A nanobody against an IS110-like transposase domain

The surface this nanobody covers is one face of a helix, a shorter helical stretch beside it and the neighbouring loops, a mix of small hydrophobic patches and polar groups. It belongs to a transposase IS110-like N-terminal domain-containing protein from Oscillospiraceae, and the sequence may represent just one domain. Every structure and outcome here is a computed prediction, and none comes from an experiment.

Target: MNPLYVGIDISSSSNVVYFMKPDGTKHSCFPVSNSLDGARLLSNRIVSAITSESLTDLIIGLEATSVYGDSLVCFLREDGNLAPYNKKIHSIPTRLKSSWMLT

Starting nanobody: QVQLQESGGGLVQPGGSLRLSCAASGRISRYHPMSWFRQAPGKEREFVAVAGRYGGGGFYADSVQGRFTVSRDDAKNTVYLQMNSLKPEDTAVYYCAINMRTSSGRAERYWGQGTQVTVSA

A model of the two together, with the target as the first chain:
Amino acid sequence: MNPLYVGIDISSSSNVVYFMKPDGTKHSCFPVSNSLDGARLLSNRIVSAITSESLTDLIIGLEATSVYGDSLVCFLREDGNLAPYNKKIHSIPTRLKSSWMLT
Amino acid sequence: QVQLQESGGGLVQPGGSLRLSCAASGRISRYHPMSWFRQAPGKEREFVAVAGRYGGGGFYADSVQGRFTVSRDDAKNTVYLQMNSLKPEDTAVYYCAINMRTSSGRAERYWGQGTQVTVSA
């Protein structure tokens, strides 16, 4: 398995997204709004990164502690834009997310 | 199966423009991402652009940001690359790519045959 790692730090005002390469190095970090437009931007940025890194596997971790995260999880699970990839979506503990998302 | 056919390459002077096209045929849908890569002599194939879904525009390698524009016509299953302000370092074979699943469910990337772009000083 050689995945793009996507970590999402969800808050009431905005979401911060971190991309990490399979070798553990940071790819990018950017905000997305807590909205359908933000979810669509995230989807497009995932496709951009997975394409440029020549990957086919996708591991998405979210902090599963808020209602704001539930909408995004539902979107990502059903998103046809991500259907060509072997994706897994996981809840992650805050402590592991911080370690995983270090610059 | 899917087949990709690139066209629109050629010889152009620095500062010039070209528009590449890539038509996809076969069992594809708007959900199959289409992208552009290029390979200069003696170098590895590198990402150039991918068309965004949801009307989000395109995403680009840093070296072409602001000069190249990618777009997609889903009705024709065709992706385009408008290349402006061309530089000698843009000289390469440009490849179209599409990501799909095989019948066994394995995710794979499929490539066209490529079209040559030459920017001569």

Numbering runs sequentially along each chain, without an antibody scheme. Initially, CDR2 meets the target around Asn44 and Asn81, CDR1 and CDR3 converge on target Pro84 and Tyr85, and framework Phe37 and Phe47 cover target Thr51. Each round edits the nanobody and is compared with the reference, the best design so far.

Round 1. Ser35Tyr enlarges a CDR1 residue that only grazes target Thr51. The predicted effect is strongly negative. The variant cannot be placed on the target with confidence, perhaps because a ring finds no room where the binder's Phe37 and Phe47 already surround that threonine.

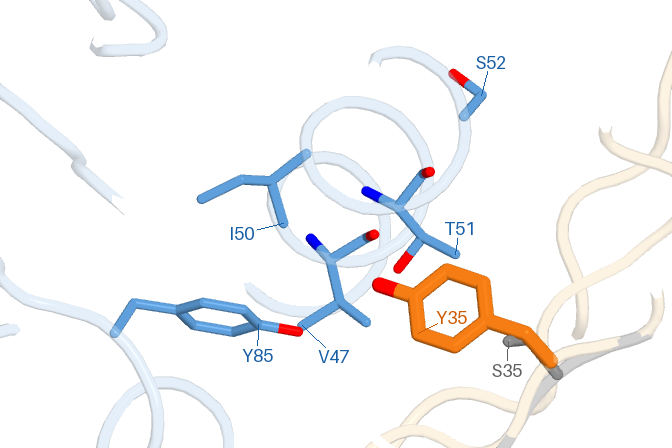
Ser35Tyr overlaid on the reference pose near target Val47, Thr51 and Tyr85, with the old side chain gray, the new one orange and target residues blue. The close-ups each come from a single predicted structure, whose polar contacts are dashed; the discussion ignores those that don't recur across predictions.

Round 2. Asn99Met changes a CDR3 residue that rests against target Tyr85. Predicted affinity increases greatly, and this becomes the reference. Methionine keeps Tyr85 and also reaches target Thr56 and Pro84, while the binder's Arg109 trades its hydrogen bond to target Ser54 for one to the Leu55 backbone. A flexible, nonpolar chain probably fills this patch better than a short amide, which is costly to strip of water.

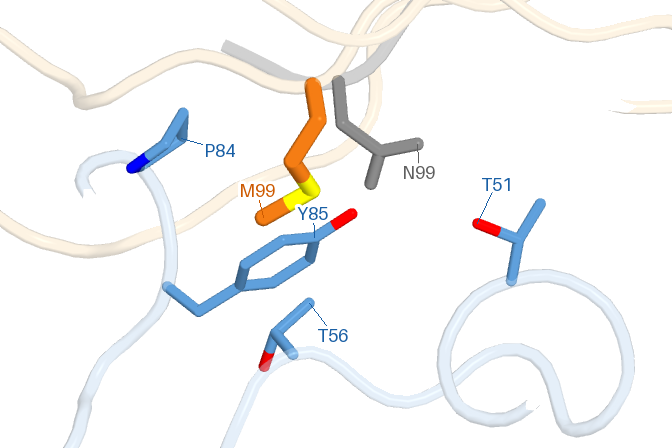
Asn99Met with target Thr56, Pro84 and Tyr85.

Round 3. Pro33Val replaces the CDR1 proline lying against target Val47, Pro84 and Tyr85. The variant ranks lower and is set aside. Valine keeps Pro84 and Tyr85 but loses Val47, and the binder's Arg53 moves its backbone hydrogen bond from target Asn44 to Asn81. With these neighbours, the edit seems to loosen the hold on the helix.

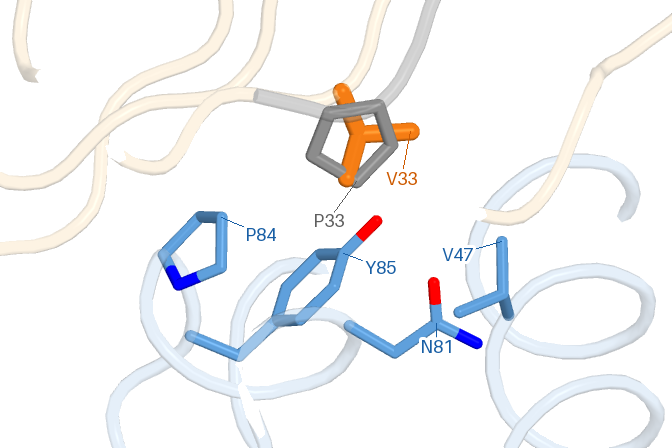
Pro33Val among target Val47, Asn81, Pro84 and Tyr85.

Round 4. Tyr54His, Arg101Met, Ala107Gln and Arg109Asn come together. Tyr54 touches target Arg40 and Asn81 and hydrogen-bonds to Asp79; Arg101 and Ala107 engage the target's Ala83 to Asn86 stretch; Arg109 bonds to the target Leu55 backbone. The set is predicted to destabilize the complex severely. No reliable pose emerges, so the loss cannot be traced to any one edit.

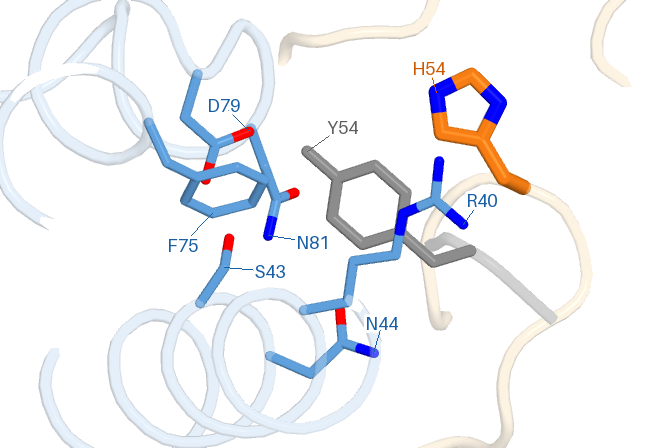
Tyr54His overlaid on the reference pose near target Arg40, Asp79 and Asn81.

Round 5. Tyr31Phe, Pro33Gln, Arg101Asn and Ala107Leu alter the residues that meet target Gly80, Val47 and the Ala83 to Asn86 stretch. This design ranks far lower. Its binding geometry is unresolved, though a polar glutamine among hydrophobic neighbours and crowding by leucine are both plausible problems.

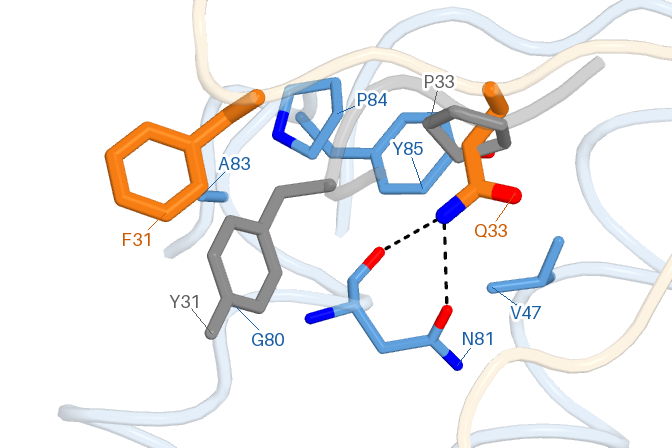
Pro33Gln and Tyr31Phe with target Val47, Gly80, Pro84 and Tyr85.

Round 6. Arg53Gln, Tyr54Ile, Gly56Asp and Phe59Ile rework CDR2. Arg53 makes a backbone hydrogen bond to target Asn44, Tyr54 bonds to Asp79, Gly56 brushes Asn44, and Phe59 lies along Asn44, Arg45 and Ser48. Predicted affinity decreases sharply. Ile59 stays on the helix and Gln53 bonds to the target Gly80 backbone, but Ile54 and Asp56 find no lasting partner, and CDR1 loses contacts. A new salt bridge from binder Arg106 to target Asp57 apparently cannot compensate.

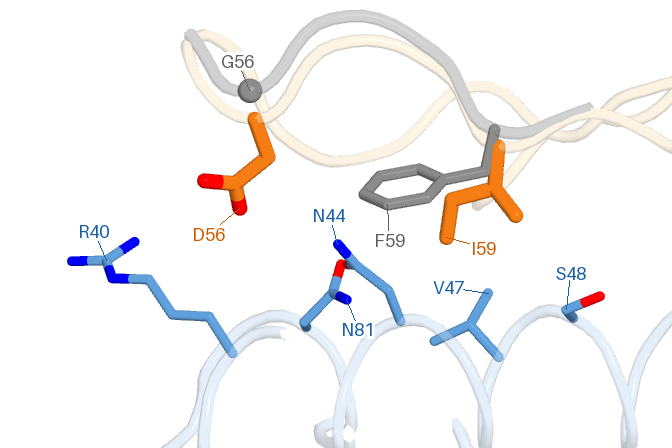
Phe59Ile and Gly56Asp near target Asn44, Val47 and Ser48, with the reference binder overlaid on the new pose.

Round 7. Val50Gln, Arg53Phe, Phe59His and Arg101Asn are combined. The first three positions meet the target helix between Asn44 and Thr51, and Arg101 bonds to the Ala83 to Asn86 stretch. The combination is predicted to be highly deleterious. There is no trustworthy structure to explain why, although making two hydrophobic contacts more polar could contribute.

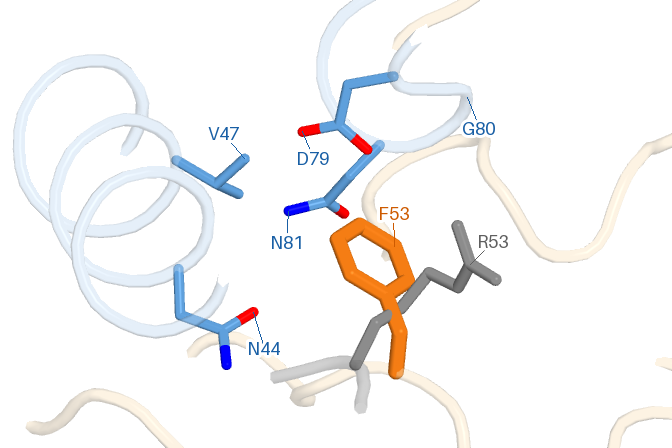
Arg53Phe overlaid on the reference pose near target Asn44, Gly80 and Asn81.

Round 8. Arg53His and Tyr54Trp change the pair beside target Asn81, while Met99Leu and Arg109Gln change the contacts with target Thr56, Pro84, Tyr85 and Leu55. The predicted effect is large and negative. Leu99 retains methionine's partners, but the hydrogen bonds to target Asn44, Asp79 and Leu55 all disappear, and Trp54 shifts toward target Val47. Losing polar anchors at both ends of the site is a likely cause.

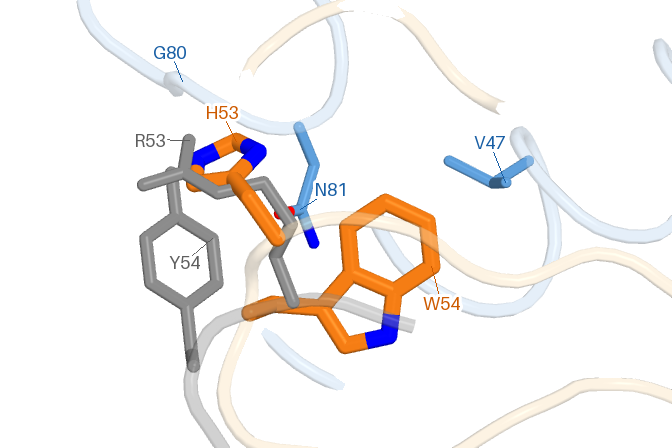
Tyr54Trp and Arg53His with target Val47, Gly80 and Asn81, the reference binder overlaid on the new pose.

Round 9. Pro33Val returns alongside Gly52Leu, Arg53Ser and Gly55Asp. Pro33 touches target Val47, Pro84 and Tyr85, Gly52 skims Asn44, Arg53 meets Asn44 and Asn81, and Gly55 has no regular partner. Together they are predicted to stabilize the complex, and all are carried into the new reference. Leu52 lies against target Asn44 and Val47, Ser53 keeps the backbone bond to Asn44 and adds a hydrogen bond to Asn81, and Asp55 stays unengaged. Val33 now touches Val47, the contact it lacked in round 3. Better coverage of the helix may explain the gain, but no single edit can be credited.

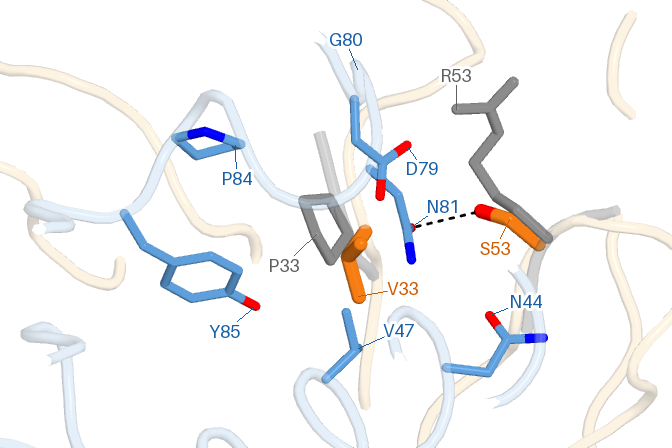
Pro33Val and Arg53Ser with target Asn44, Val47, Asn81 and Pro84.

Round 10. Arg101Val removes a side chain that touches target Pro84 and hydrogen-bonds to Asn86 and the backbone of Ala83 and Tyr85. The edit is predicted to be neutral, so the reference keeps arginine. Valine retains only Pro84, and the binder's Ala107 loses its backbone bond to Asn86. These hydrogen bonds may be worth little more than the bonds to water they replace.

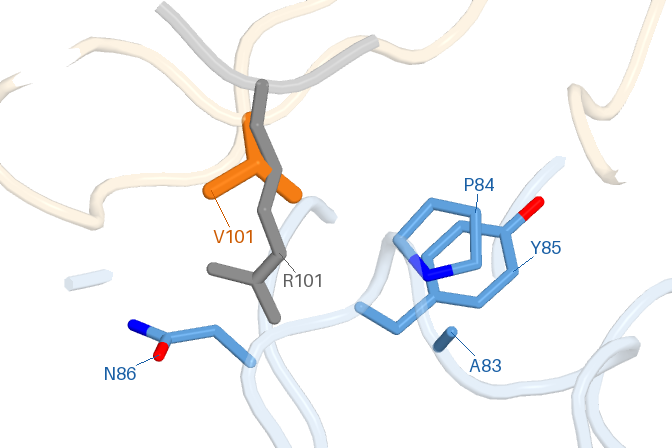
Arg101Val beside target Ala83, Pro84, Tyr85 and Asn86.

Round 11. Tyr54Arg, Phe59Leu, Arg106Ser and Arg109Asp are tried together. Tyr54 sits by target Arg40 and Asp79, Phe59 touches Ser48, Arg106 is marginally near Asn86, and Arg109 meets Ser54 and Leu55. The variant ranks far below the reference and yields no dependable pose. Among several possible reasons, aspartate cannot donate the hydrogen bond that Arg109 gives the target backbone.

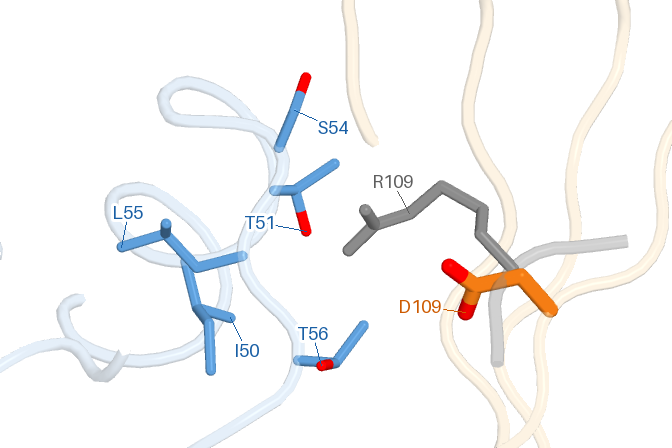
Arg109Asp overlaid on the reference pose near target Ser54, Leu55 and Thr56.

Round 12. Leu52Tyr puts a ring where leucine contacts target Asn44 and Val47. Predicted affinity decreases. Tyrosine keeps Asn44 but not Val47, and the binder's Ser53 loses its backbone bond to Asn44. Despite new contacts elsewhere, the ring seems to fit the helix less well than a branched aliphatic chain.

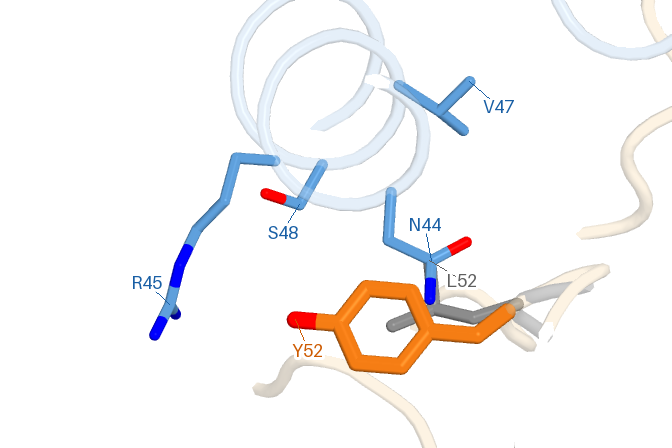
Leu52Tyr with target Asn44, Arg45, Val47 and Ser48.

Round 13. His32Arg changes a CDR1 residue in only faint contact with target Pro84. It is predicted to be beneficial and joins the reference. Arginine is just as peripheral; the binder's Tyr31 gains target Ala83, while Ala107 loses its backbone bond to Asn86. These contacts do not clearly explain the improvement.

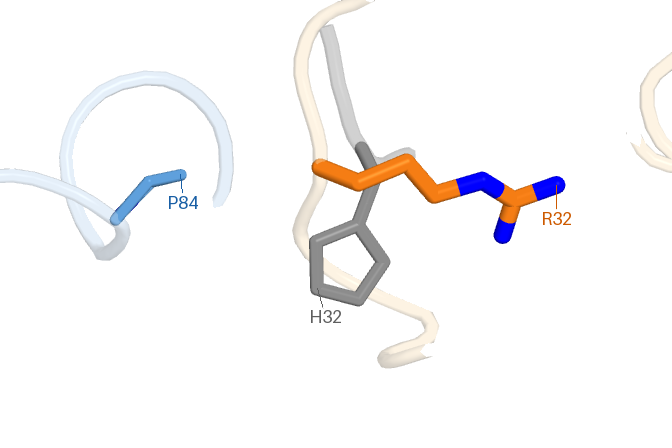
His32Arg beside target Pro84.

Round 14. Arg32Tyr, Leu52Phe, Ser53Glu and Tyr54Trp alter the residue near target Pro84 and the CDR2 run that meets Asn44, Val47, Arg40, Asp79 and Asn81. The design ranks lower. Trp54 preserves tyrosine's contacts, including the Asp79 bond, and adds target Phe75. However, Phe52 misses Val47, as Tyr52 did, and Glu53 makes neither of serine's hydrogen bonds, so those positions are the likelier culprits.

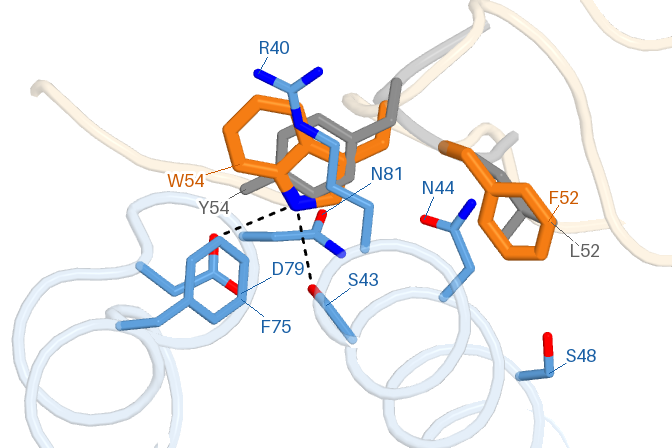
Tyr54Trp and Leu52Phe with target Arg40, Asn44, Phe75, Asp79 and Asn81.

Round 15. Ser53Tyr, Tyr54Asp, Met99Leu and Arg109Thr replace the hydrogen-bonding partners of target Asn44, Asn81, Asp79 and Leu55, plus the methionine against Thr56, Pro84 and Tyr85. They are predicted to destabilize the complex greatly. All those bonds vanish, Leu99 lacks Thr56, and framework Phe37 leaves target Thr51. Asp54 makes no persistent contact, possibly because target Asp79 repels it.

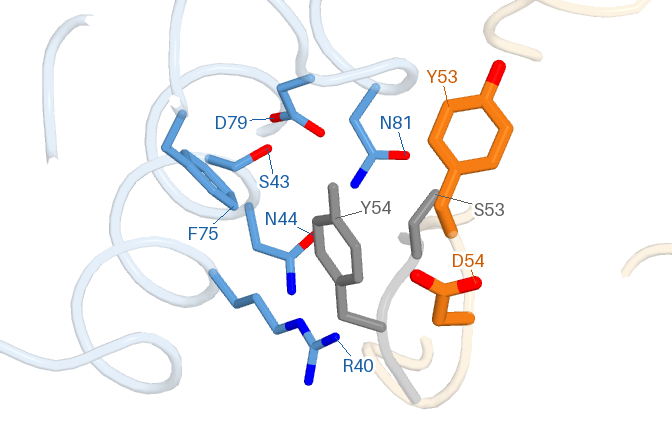
Tyr54Asp and Ser53Tyr near target Arg40, Asn44, Asp79 and Asn81.

Round 16. Ser53Arg and Met99Asn restore starting residues, together with Met100Gln and Ala107Pro. Ser53 bonds to target Asn44 and Asn81, Met99 covers Thr56, Pro84 and Tyr85, Met100 grazes Pro84, and Ala107 touches Tyr85. The predicted effect is negative. Arg53 lacks serine's bonds, Pro107 moves to target Asn86, and the binder's Arg109 loses Ser54 and Leu55. Asn99 again reaches only Tyr85, which, given round 2, probably accounts for part of the decline.

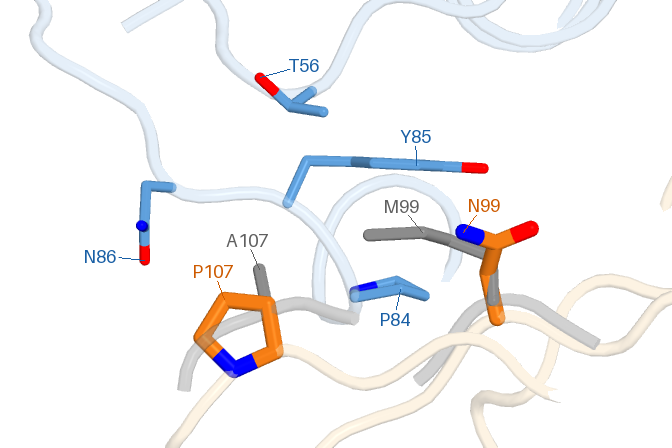
Ala107Pro and Met99Asn with target Thr56, Pro84, Tyr85 and Asn86.

The best design overall is that of round 13, carrying His32Arg, Pro33Val, Gly52Leu, Arg53Ser, Gly55Asp and Asn99Met. It ranks far higher than the start, and its interface is modelled with confidence.

Final nanobody: QVQLQESGGGLVQPGGSLRLSCAASGRISRYRVMSWFRQAPGKEREFVAVALSYDGGGFYADSVQGRFTVSRDDAKNTVYLQMNSLKPEDTAVYYCAIMMRTSSGRAERYWGQGTQVTVSA

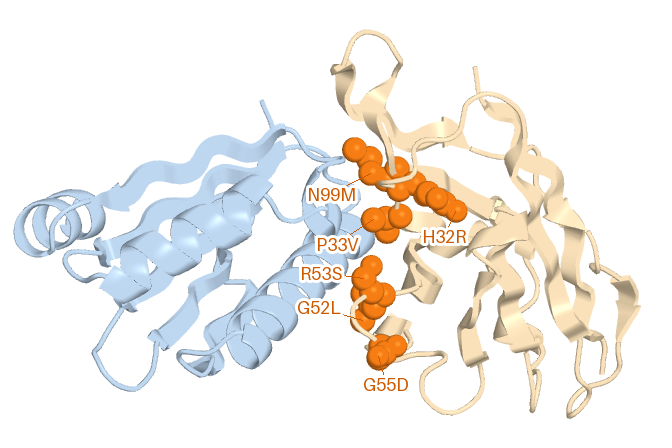
The whole final complex, with the target pale blue, the binder pale orange and side chains that differ from the start as orange spheres.

The predictions favor a binder that covers the target's small hydrophobic patches with well-fitted aliphatic side chains. The clearest case is methionine at binder position 99, spanning target Thr56, Pro84 and Tyr85. Leucine at 52 is preferred to an aromatic ring against target Asn44 and Val47, while valine at 33 appears in a gain only alongside the CDR2 edits. Binder Phe37, Phe47 and Val50 cover target Thr51, and Phe59 meets Ser48.

Around that core, the favored design has a small hydrogen-bonding serine at 53 for target Asn44 and Asn81, an aromatic donor at 54 for Asp79, and arginine at 109 reaching the Leu55 backbone. These preferences are less certain, since those positions change only in groups. Arginine at 32 is favored for unclear reasons, whereas position 101 tolerates valine despite the lost hydrogen bonds. The predictions argue against a bulky ring at 35 or 52, a short amide at 99, and sets of edits that strip the polar anchors from CDR2 and CDR3 at once.